# Fitting a Minibinder to a Group II Intron Maturase

Let's begin with the surface our binder covers: a mostly helical face of a bacterial group II intron maturase, rich in tryptophan and tyrosine, with arginines and lysines toward one end.

The target sequence is: MRSWWKTSRTDKSIKELAHWYNPIIQGWISYYGKFYKTGIYGLLERFNMRLVLWVTKKYKGFRGRKARARQWLGRFAKANPNLFAHWRFGIRPLKTI

Our starting binder, 66 residues long, is: SSKKEKKKKKVLAALKKDLEAMEPVMDAQAEAPDGDDEEEVNAKNKARLKRIEKSQRRVYVEVASQ

Predicted structure:
């Protein structure tokens, strides 16, 4: 973990990912967030779960460590609550044990 | 009331389809090797996401006109 953290570009890569997806996510929230809230929540929660899987695939330190990747993403989202548009909307990955 | 439920179902189906299209793009980005291949994957991913964004706007205009 510490060695991975020291050499990793995780923050830069996930920030680039947010830049790419935010226009689409923001569109969903702006267009449908007030009137189709429950459905939007479910889809954005699914997106957060895919982010966990992305972490386990992108970074060798998390390969096969889905629970650790989820914990890291939860801490990261708490520290960066406005990075993804839906995190700002209140739908953040939670570190649950 | 029935008309509202049909519209809601159509909207959520379209959003689910968009999410499903975005997931393979995320997988491809995660699995891309470093270097030139990563840049090519990123360029294809950006183009795909841009098409999804345009389709999303088109769907919204159609829904809002009803």
């Amino acid at each position: 973990m510490r060695s991975w953290w020291k050499t990793s570009r995780t923050d830069k890569s996930i920030k680039e990912l947010a830049h790419w997806y935010n226009p689409i996510i923001q569109g969903w929230i702006s267009y449908y967030g007030k009137f189709y809230k429950t459905g939007i929540y479910g889809l954005l929660e699914r997106f957060n779960m895919r982010l966990v899987l992305w972490v386990t695939k992108k970074y060798k330190g998390f390969r096969g460590r889905k629970a650790r990747a989820r914990q890291w993403l939860g801490r990261f989202a708490k520290a960066n609550p406005n990075l993804f548009a839906h995190w700002r909307f209140g739908i953040r990955p939670l570190k649950t044990i | 009331s029935s008309k509202k439920e049909k519209k809601k179902k159509k909207v959520l189906a379209a959003l689910k389809k968009d999410l499903e299209a975005m997931e393979p793009v995320m997988d491809a980005q995660a699995e891309a090797p470093d270097g030139d291949d990563e840049e090519e994957v990123n360029a294809k991913n950006k183009a795909r996401l841009k098409r999804i964004e345009k389709s999303q706007r088109r769907v919204y205009v159609e829904v809002a006109s009803q």

The binder's first helix runs from target Tyr36, past Trp28 and Phe47, to Trp54, Lys57 and Lys58. Its second returns across target Trp20, Ile24 and Tyr31. Every structure and binding effect here is computed, not measured. We compare each design with the baseline, meaning the best design so far.

## Gln29→Tyr

Binder Gln29, in the first helix, rests on target Trp20 and hydrogen-bonds to Trp54. Replacing it with tyrosine is expected to hurt. The ring reaches target Ser13 and Leu17 and hydrogen-bonds to Glu16, but the bond to Trp54 disappears. The site may prefer a compact, neutral amide to a wider reach.

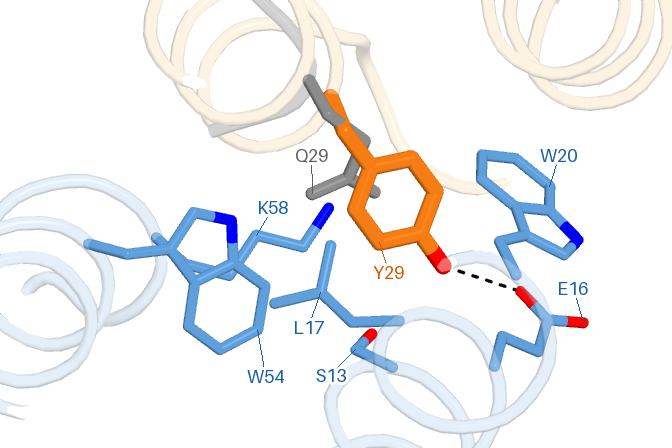
Gln29→Tyr, with the old side chain gray, the new one orange, and target residues including Glu16, Trp20 and Trp54 blue. In every panel, a dashed line is a polar contact in that particular model; the text goes by what most predictions agree on, which may be fewer bonds.

## Gln56→Ile

In the second helix, binder Gln56 lies against target Ile24, Gly27, Trp28 and Tyr31, hydrogen-bonding to the Ile24 backbone. With isoleucine, we expect a stronger binder, and this becomes the baseline. Isoleucine keeps those neighbours and trades that bond for a backbone hydrogen bond to target Tyr32. A nonpolar side chain probably suits this greasy patch, since burying an amide means stripping away its water.

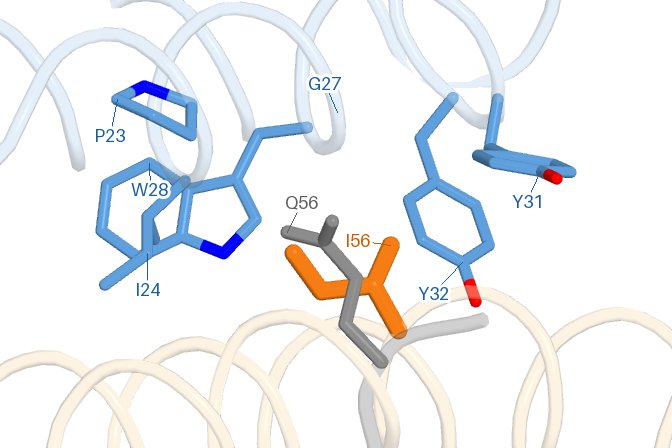
Gln56→Ile among target Ile24, Gly27, Trp28, Tyr31 and Tyr32.

## Ala30→Thr

Binder Ala30, late in the first helix, sits against target Trp54, Lys57 and Lys58. Threonine here is expected to hurt badly. No reliable bound arrangement emerges, so we can only infer that the larger side chain lacks room.

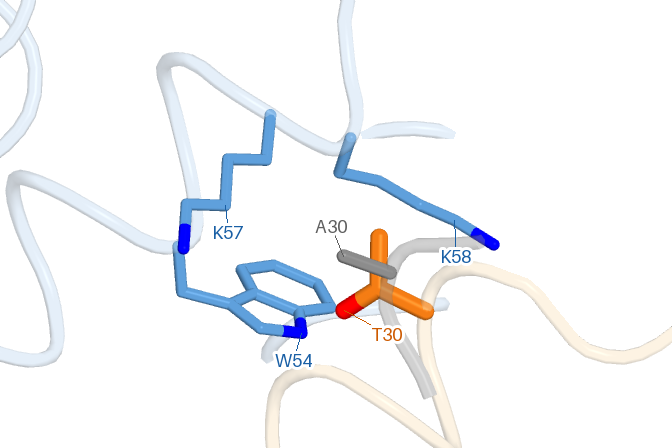
Ala30→Thr overlaid on the earlier design's pose, beside target Trp54, Lys57 and Lys58.

## Ile52→Met

Back on the second helix, binder Ile52 touches target Ile24. The methionine design is expected to be a much weaker binder. It still meets Ile24, but the binder shifts, and its Leu12 and Gln29 lose target Gly39 and Tyr21, respectively. Perhaps branched isoleucine holds the binder in register better than flexible methionine does.

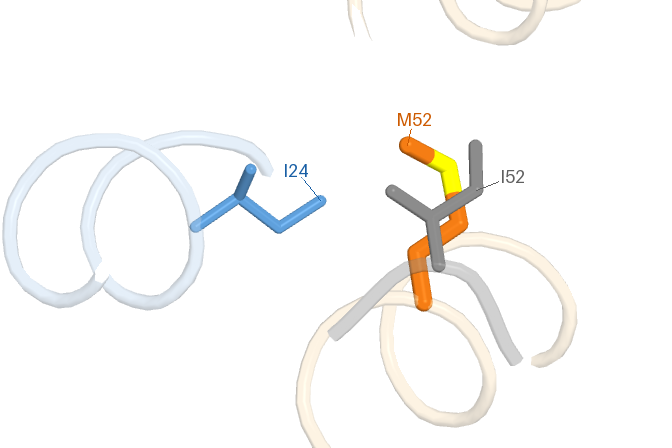
Ile52→Met next to target Ile24.

## Ile56→Pro

Now we return to binder Ile56, on target Ile24, Gly27, Trp28 and Tyr31. We expect proline to weaken binding. It only grazes target Trp28, and it lacks the backbone hydrogen that a helix uses for bonding, so lost packing and helix strain are both plausible causes.

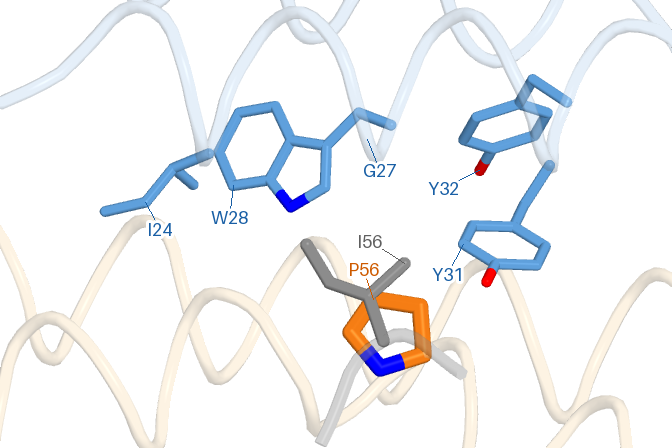
Ile56→Pro with target Ile24, Gly27, Trp28, Tyr31 and Tyr32.

## Gln29→Glu

In the current baseline, binder Gln29 touches target Leu17, Trp20 and Tyr21, hydrogen-bonding to the last. Glutamate is expected to give a far weaker binder. The design has no trustworthy pose to inspect. Although similar in shape, glutamate cannot donate a side-chain hydrogen bond, and its charge may be costly among these largely nonpolar neighbours.

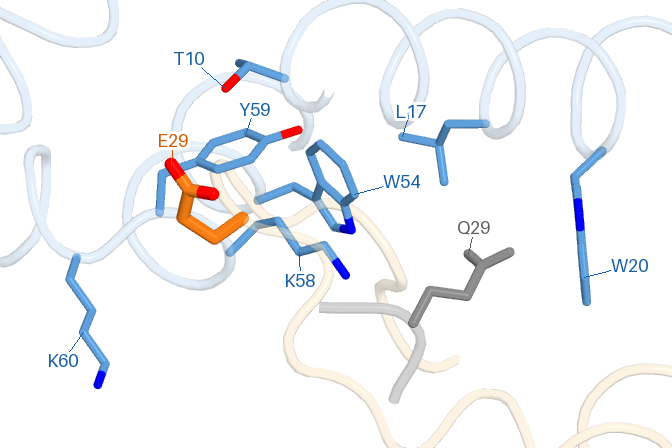
Gln29→Glu overlaid on the earlier design's pose, near target Leu17, Trp20, Trp54 and Lys58.

## Met22→Thr

From the first helix, binder Met22 reaches among target Tyr21, Ile24, Trp28 and Phe47. Its replacement with threonine is expected to hurt considerably. Of those partners only Tyr21 remains, and binder Glu38 comes close to the like-charged target Glu16. Threonine is probably too short and polar to fill this aromatic hollow.

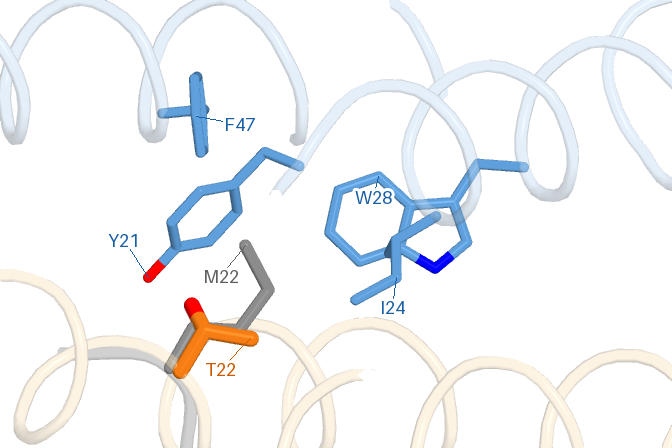
Met22→Thr amid target Tyr21, Ile24, Trp28 and Phe47.

## Leu15→Met

Earlier in that helix, binder Leu15 contacts target Trp28, Tyr32 and Leu43. Methionine is expected to help, and it joins Ile56 in the baseline. It gives up Trp28 but adds target Tyr36, Gly39 and Ile40, while binder Lys7 and Val11 pick up target Phe35. The longer, unbranched chain seems to follow this surface more closely.

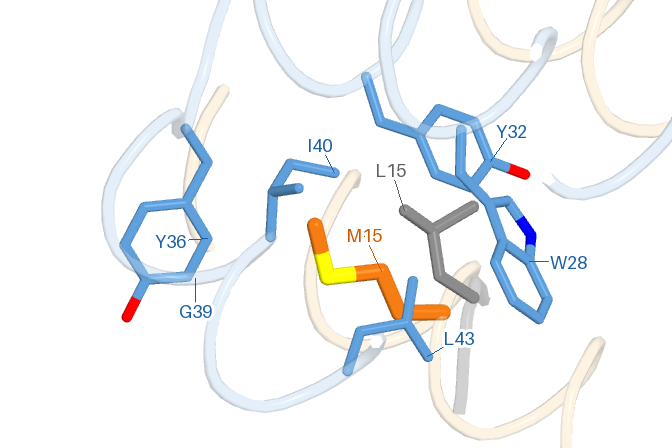
Leu15→Met with target Trp28, Tyr32, Tyr36, Gly39, Ile40 and Leu43.

## Arg57→Leu

Binder Arg57, on the second helix, leans on target Tyr31. Leucine leaves predicted binding about the same, so the baseline stands. It touches the same ring, suggesting that this contact doesn't need a charge.

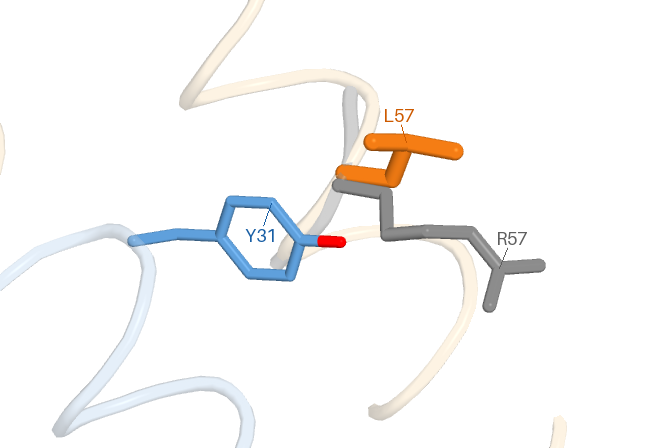
Arg57→Leu beside target Tyr31.

## Met26→Leu

Binder Met26, in the first helix, meets target Tyr21, Arg50, Leu51 and Trp54. With leucine we expect little change, and methionine stays. Leucine holds on to Tyr21 and Trp54, exchanging the others for target Leu17. The gains and losses may simply cancel.

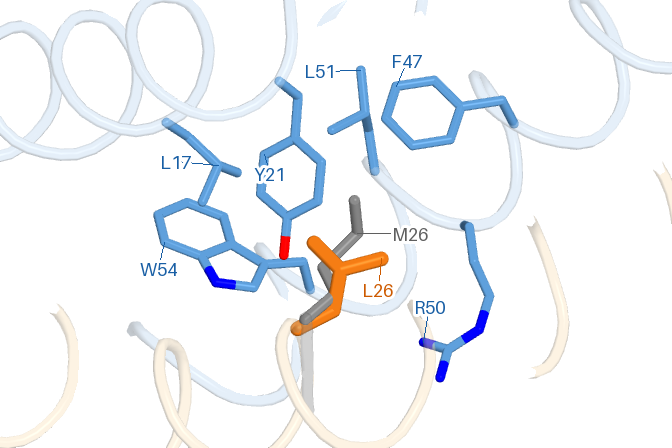
Met26→Leu among target Leu17, Tyr21, Arg50, Leu51 and Trp54.

## Asn42→Asp

Early in the second helix, binder Asn42 lies against target Trp20. Aspartate is expected neither to help nor to hurt, and we leave it behind. The contact persists, probably because the two side chains are so alike in shape.

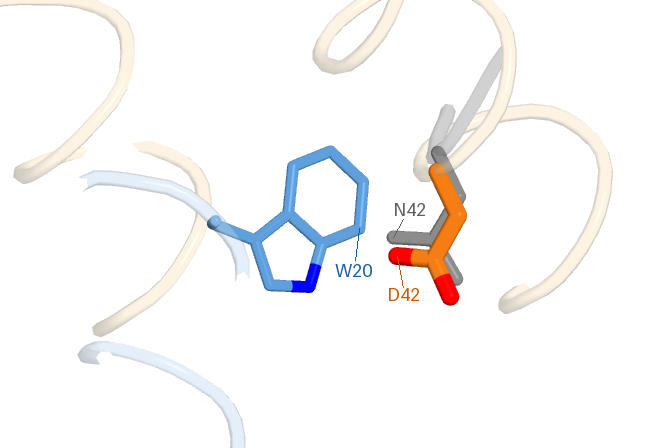
Asn42→Asp next to target Trp20.

## Leu19→Met

Binder Leu19 faces target Leu43 and Arg46 from the first helix. Methionine gives comparable predicted binding, so we keep leucine. The replacement adds target Trp28 and Phe47, while binder Met26 loses target Leu51. Extra contact in one place may be offset in another.

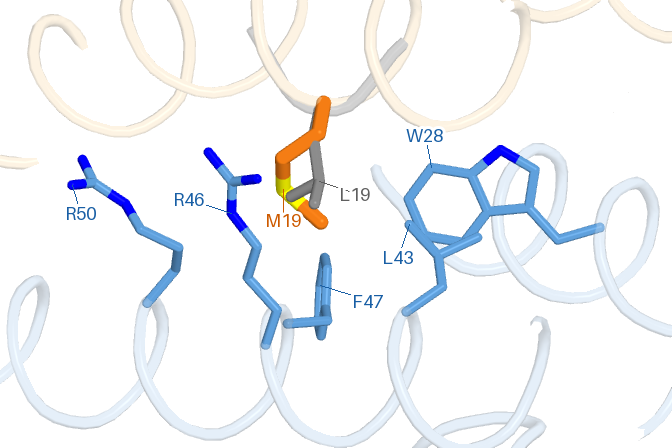
Leu19→Met with target Trp28, Leu43, Arg46 and Phe47.

## Asp36→Glu

Binder Asp36 sits in the connecting loop, without a lasting target contact. Glutamate is expected to make no real difference and isn't carried forward. It keeps the charge and likewise finds no steady partner, which probably explains the result.

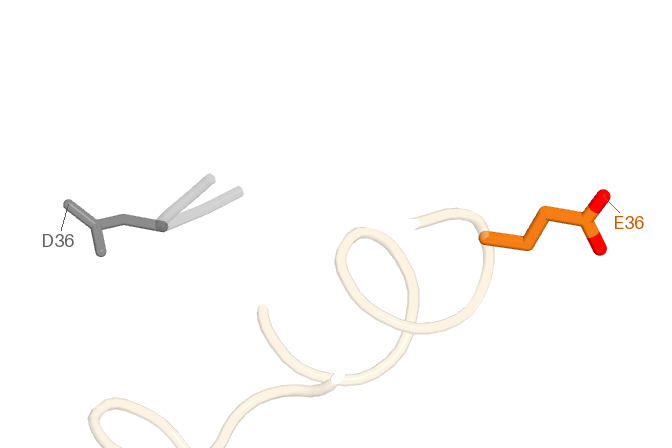
Asp36→Glu, with the old binder overlaid on the new pose and no target residue close enough to draw.

## Ala30→Phe

Consider binder Ala30 again, against target Trp54, Lys57 and Lys58. With phenylalanine, we expect a far weaker binder. The ring lies on target Phe47, Arg50, Leu51 and Trp54. Meanwhile, binder Met26 loses target Leu51 and Trp54, and binder Asp27 loses its salt bridge to target Lys57. As with threonine, size is the likely problem: here the ring appears to take a neighbour's place.

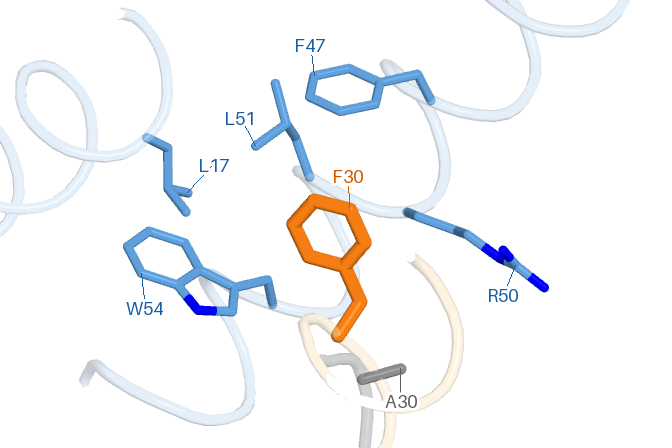
Ala30→Phe, with the old binder overlaid on the new pose, near target Phe47, Arg50, Leu51 and Trp54.

## Glu53→Lys

On the second helix, binder Glu53 touches target Pro23. Reversing its charge with lysine leaves expected binding level, and the baseline holds. Lysine touches both Pro23 and target Ile24, uncharged partners that presumably care little about the sign.

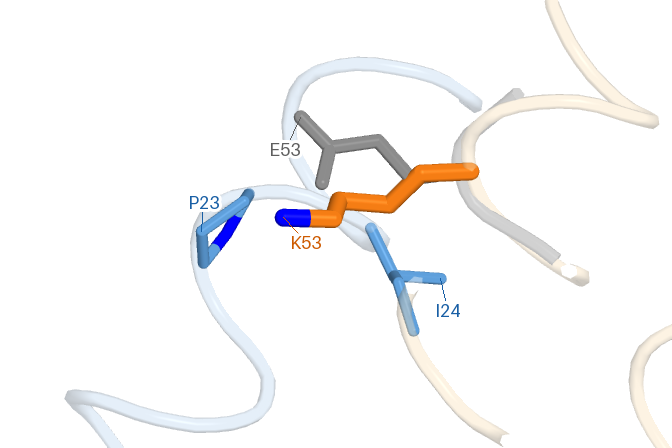
Glu53→Lys beside target Pro23 and Ile24.

## Lys8→Tyr

Near the start of the first helix, binder Lys8 rests on target Tyr36. The tyrosine design is expected to bind about as well, so lysine remains. The ring adds target Phe35, while binder Asp18 loses a hydrogen bond to target Tyr32, possibly an even trade.

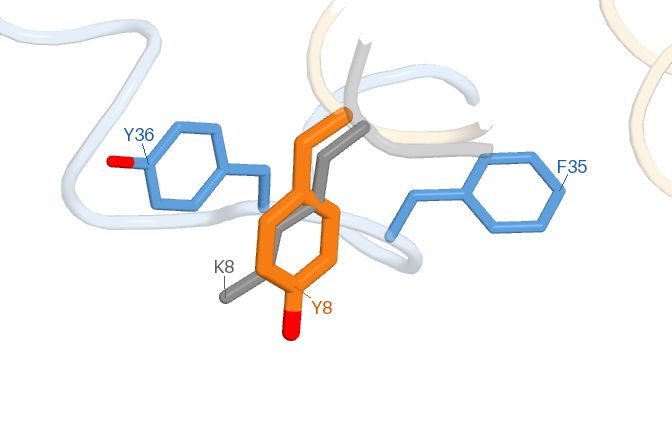
Lys8→Tyr with target Phe35 and Tyr36.

## Leu49→Lys

Binder Leu49, in the second helix, covers target Trp20, Tyr21 and Ile24. We expect lysine to be roughly neutral, and the baseline is unchanged. It keeps only Trp20 but hydrogen-bonds to that residue's backbone, and binder Glu38 gains a salt bridge to target Arg9. These polar contacts may compensate for the lost packing.

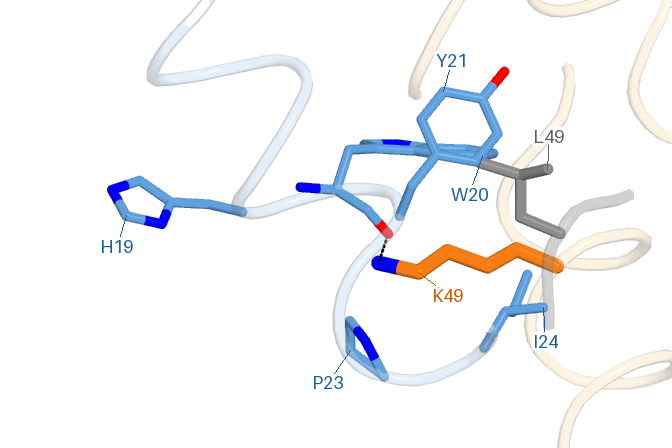
Leu49→Lys near target Trp20, Tyr21 and Ile24.

## Leu15→Met with Gln56→Ile

The best design overall carries these two replacements and is expected to be a far stronger binder than our starting point, with a confidently modelled interface.

Its sequence is: SSKKEKKKKKVLAAMKKDLEAMEPVMDAQAEAPDGDDEEEVNAKNKARLKRIEKSIRRVYVEVASQ

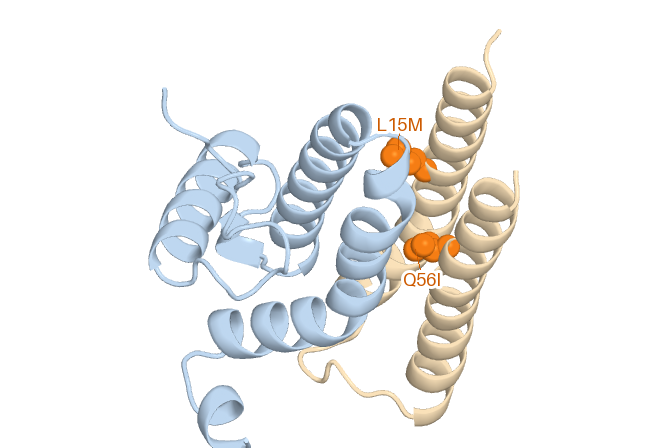
The final complex, with the target pale blue, the binder pale orange, and binder Met15 and Ile56 as orange spheres.

So what does this target want? The predictions favor nonpolar side chains shaped to each site: flexible methionine at binder positions 15 and 22, and branched isoleucine at 52 and 56. Either leucine or methionine serves at 19 and 26. Near target Trp54, they favor neutral glutamine at binder position 29 and little alanine at 30. Binder Asp27 pairs with target Arg50 and Lys57, although no replacement tests its worth.

Binder positions 8, 36, 42, 49, 53 and 57 each tolerate the replacement tried. The predictions argue against enlarging position 30, putting an acid or an aromatic ring at 29, a short polar residue at 22, methionine at 52, or proline at 56. On this surface, they favor a side chain that fits alongside its neighbours over one that merely touches more of the target.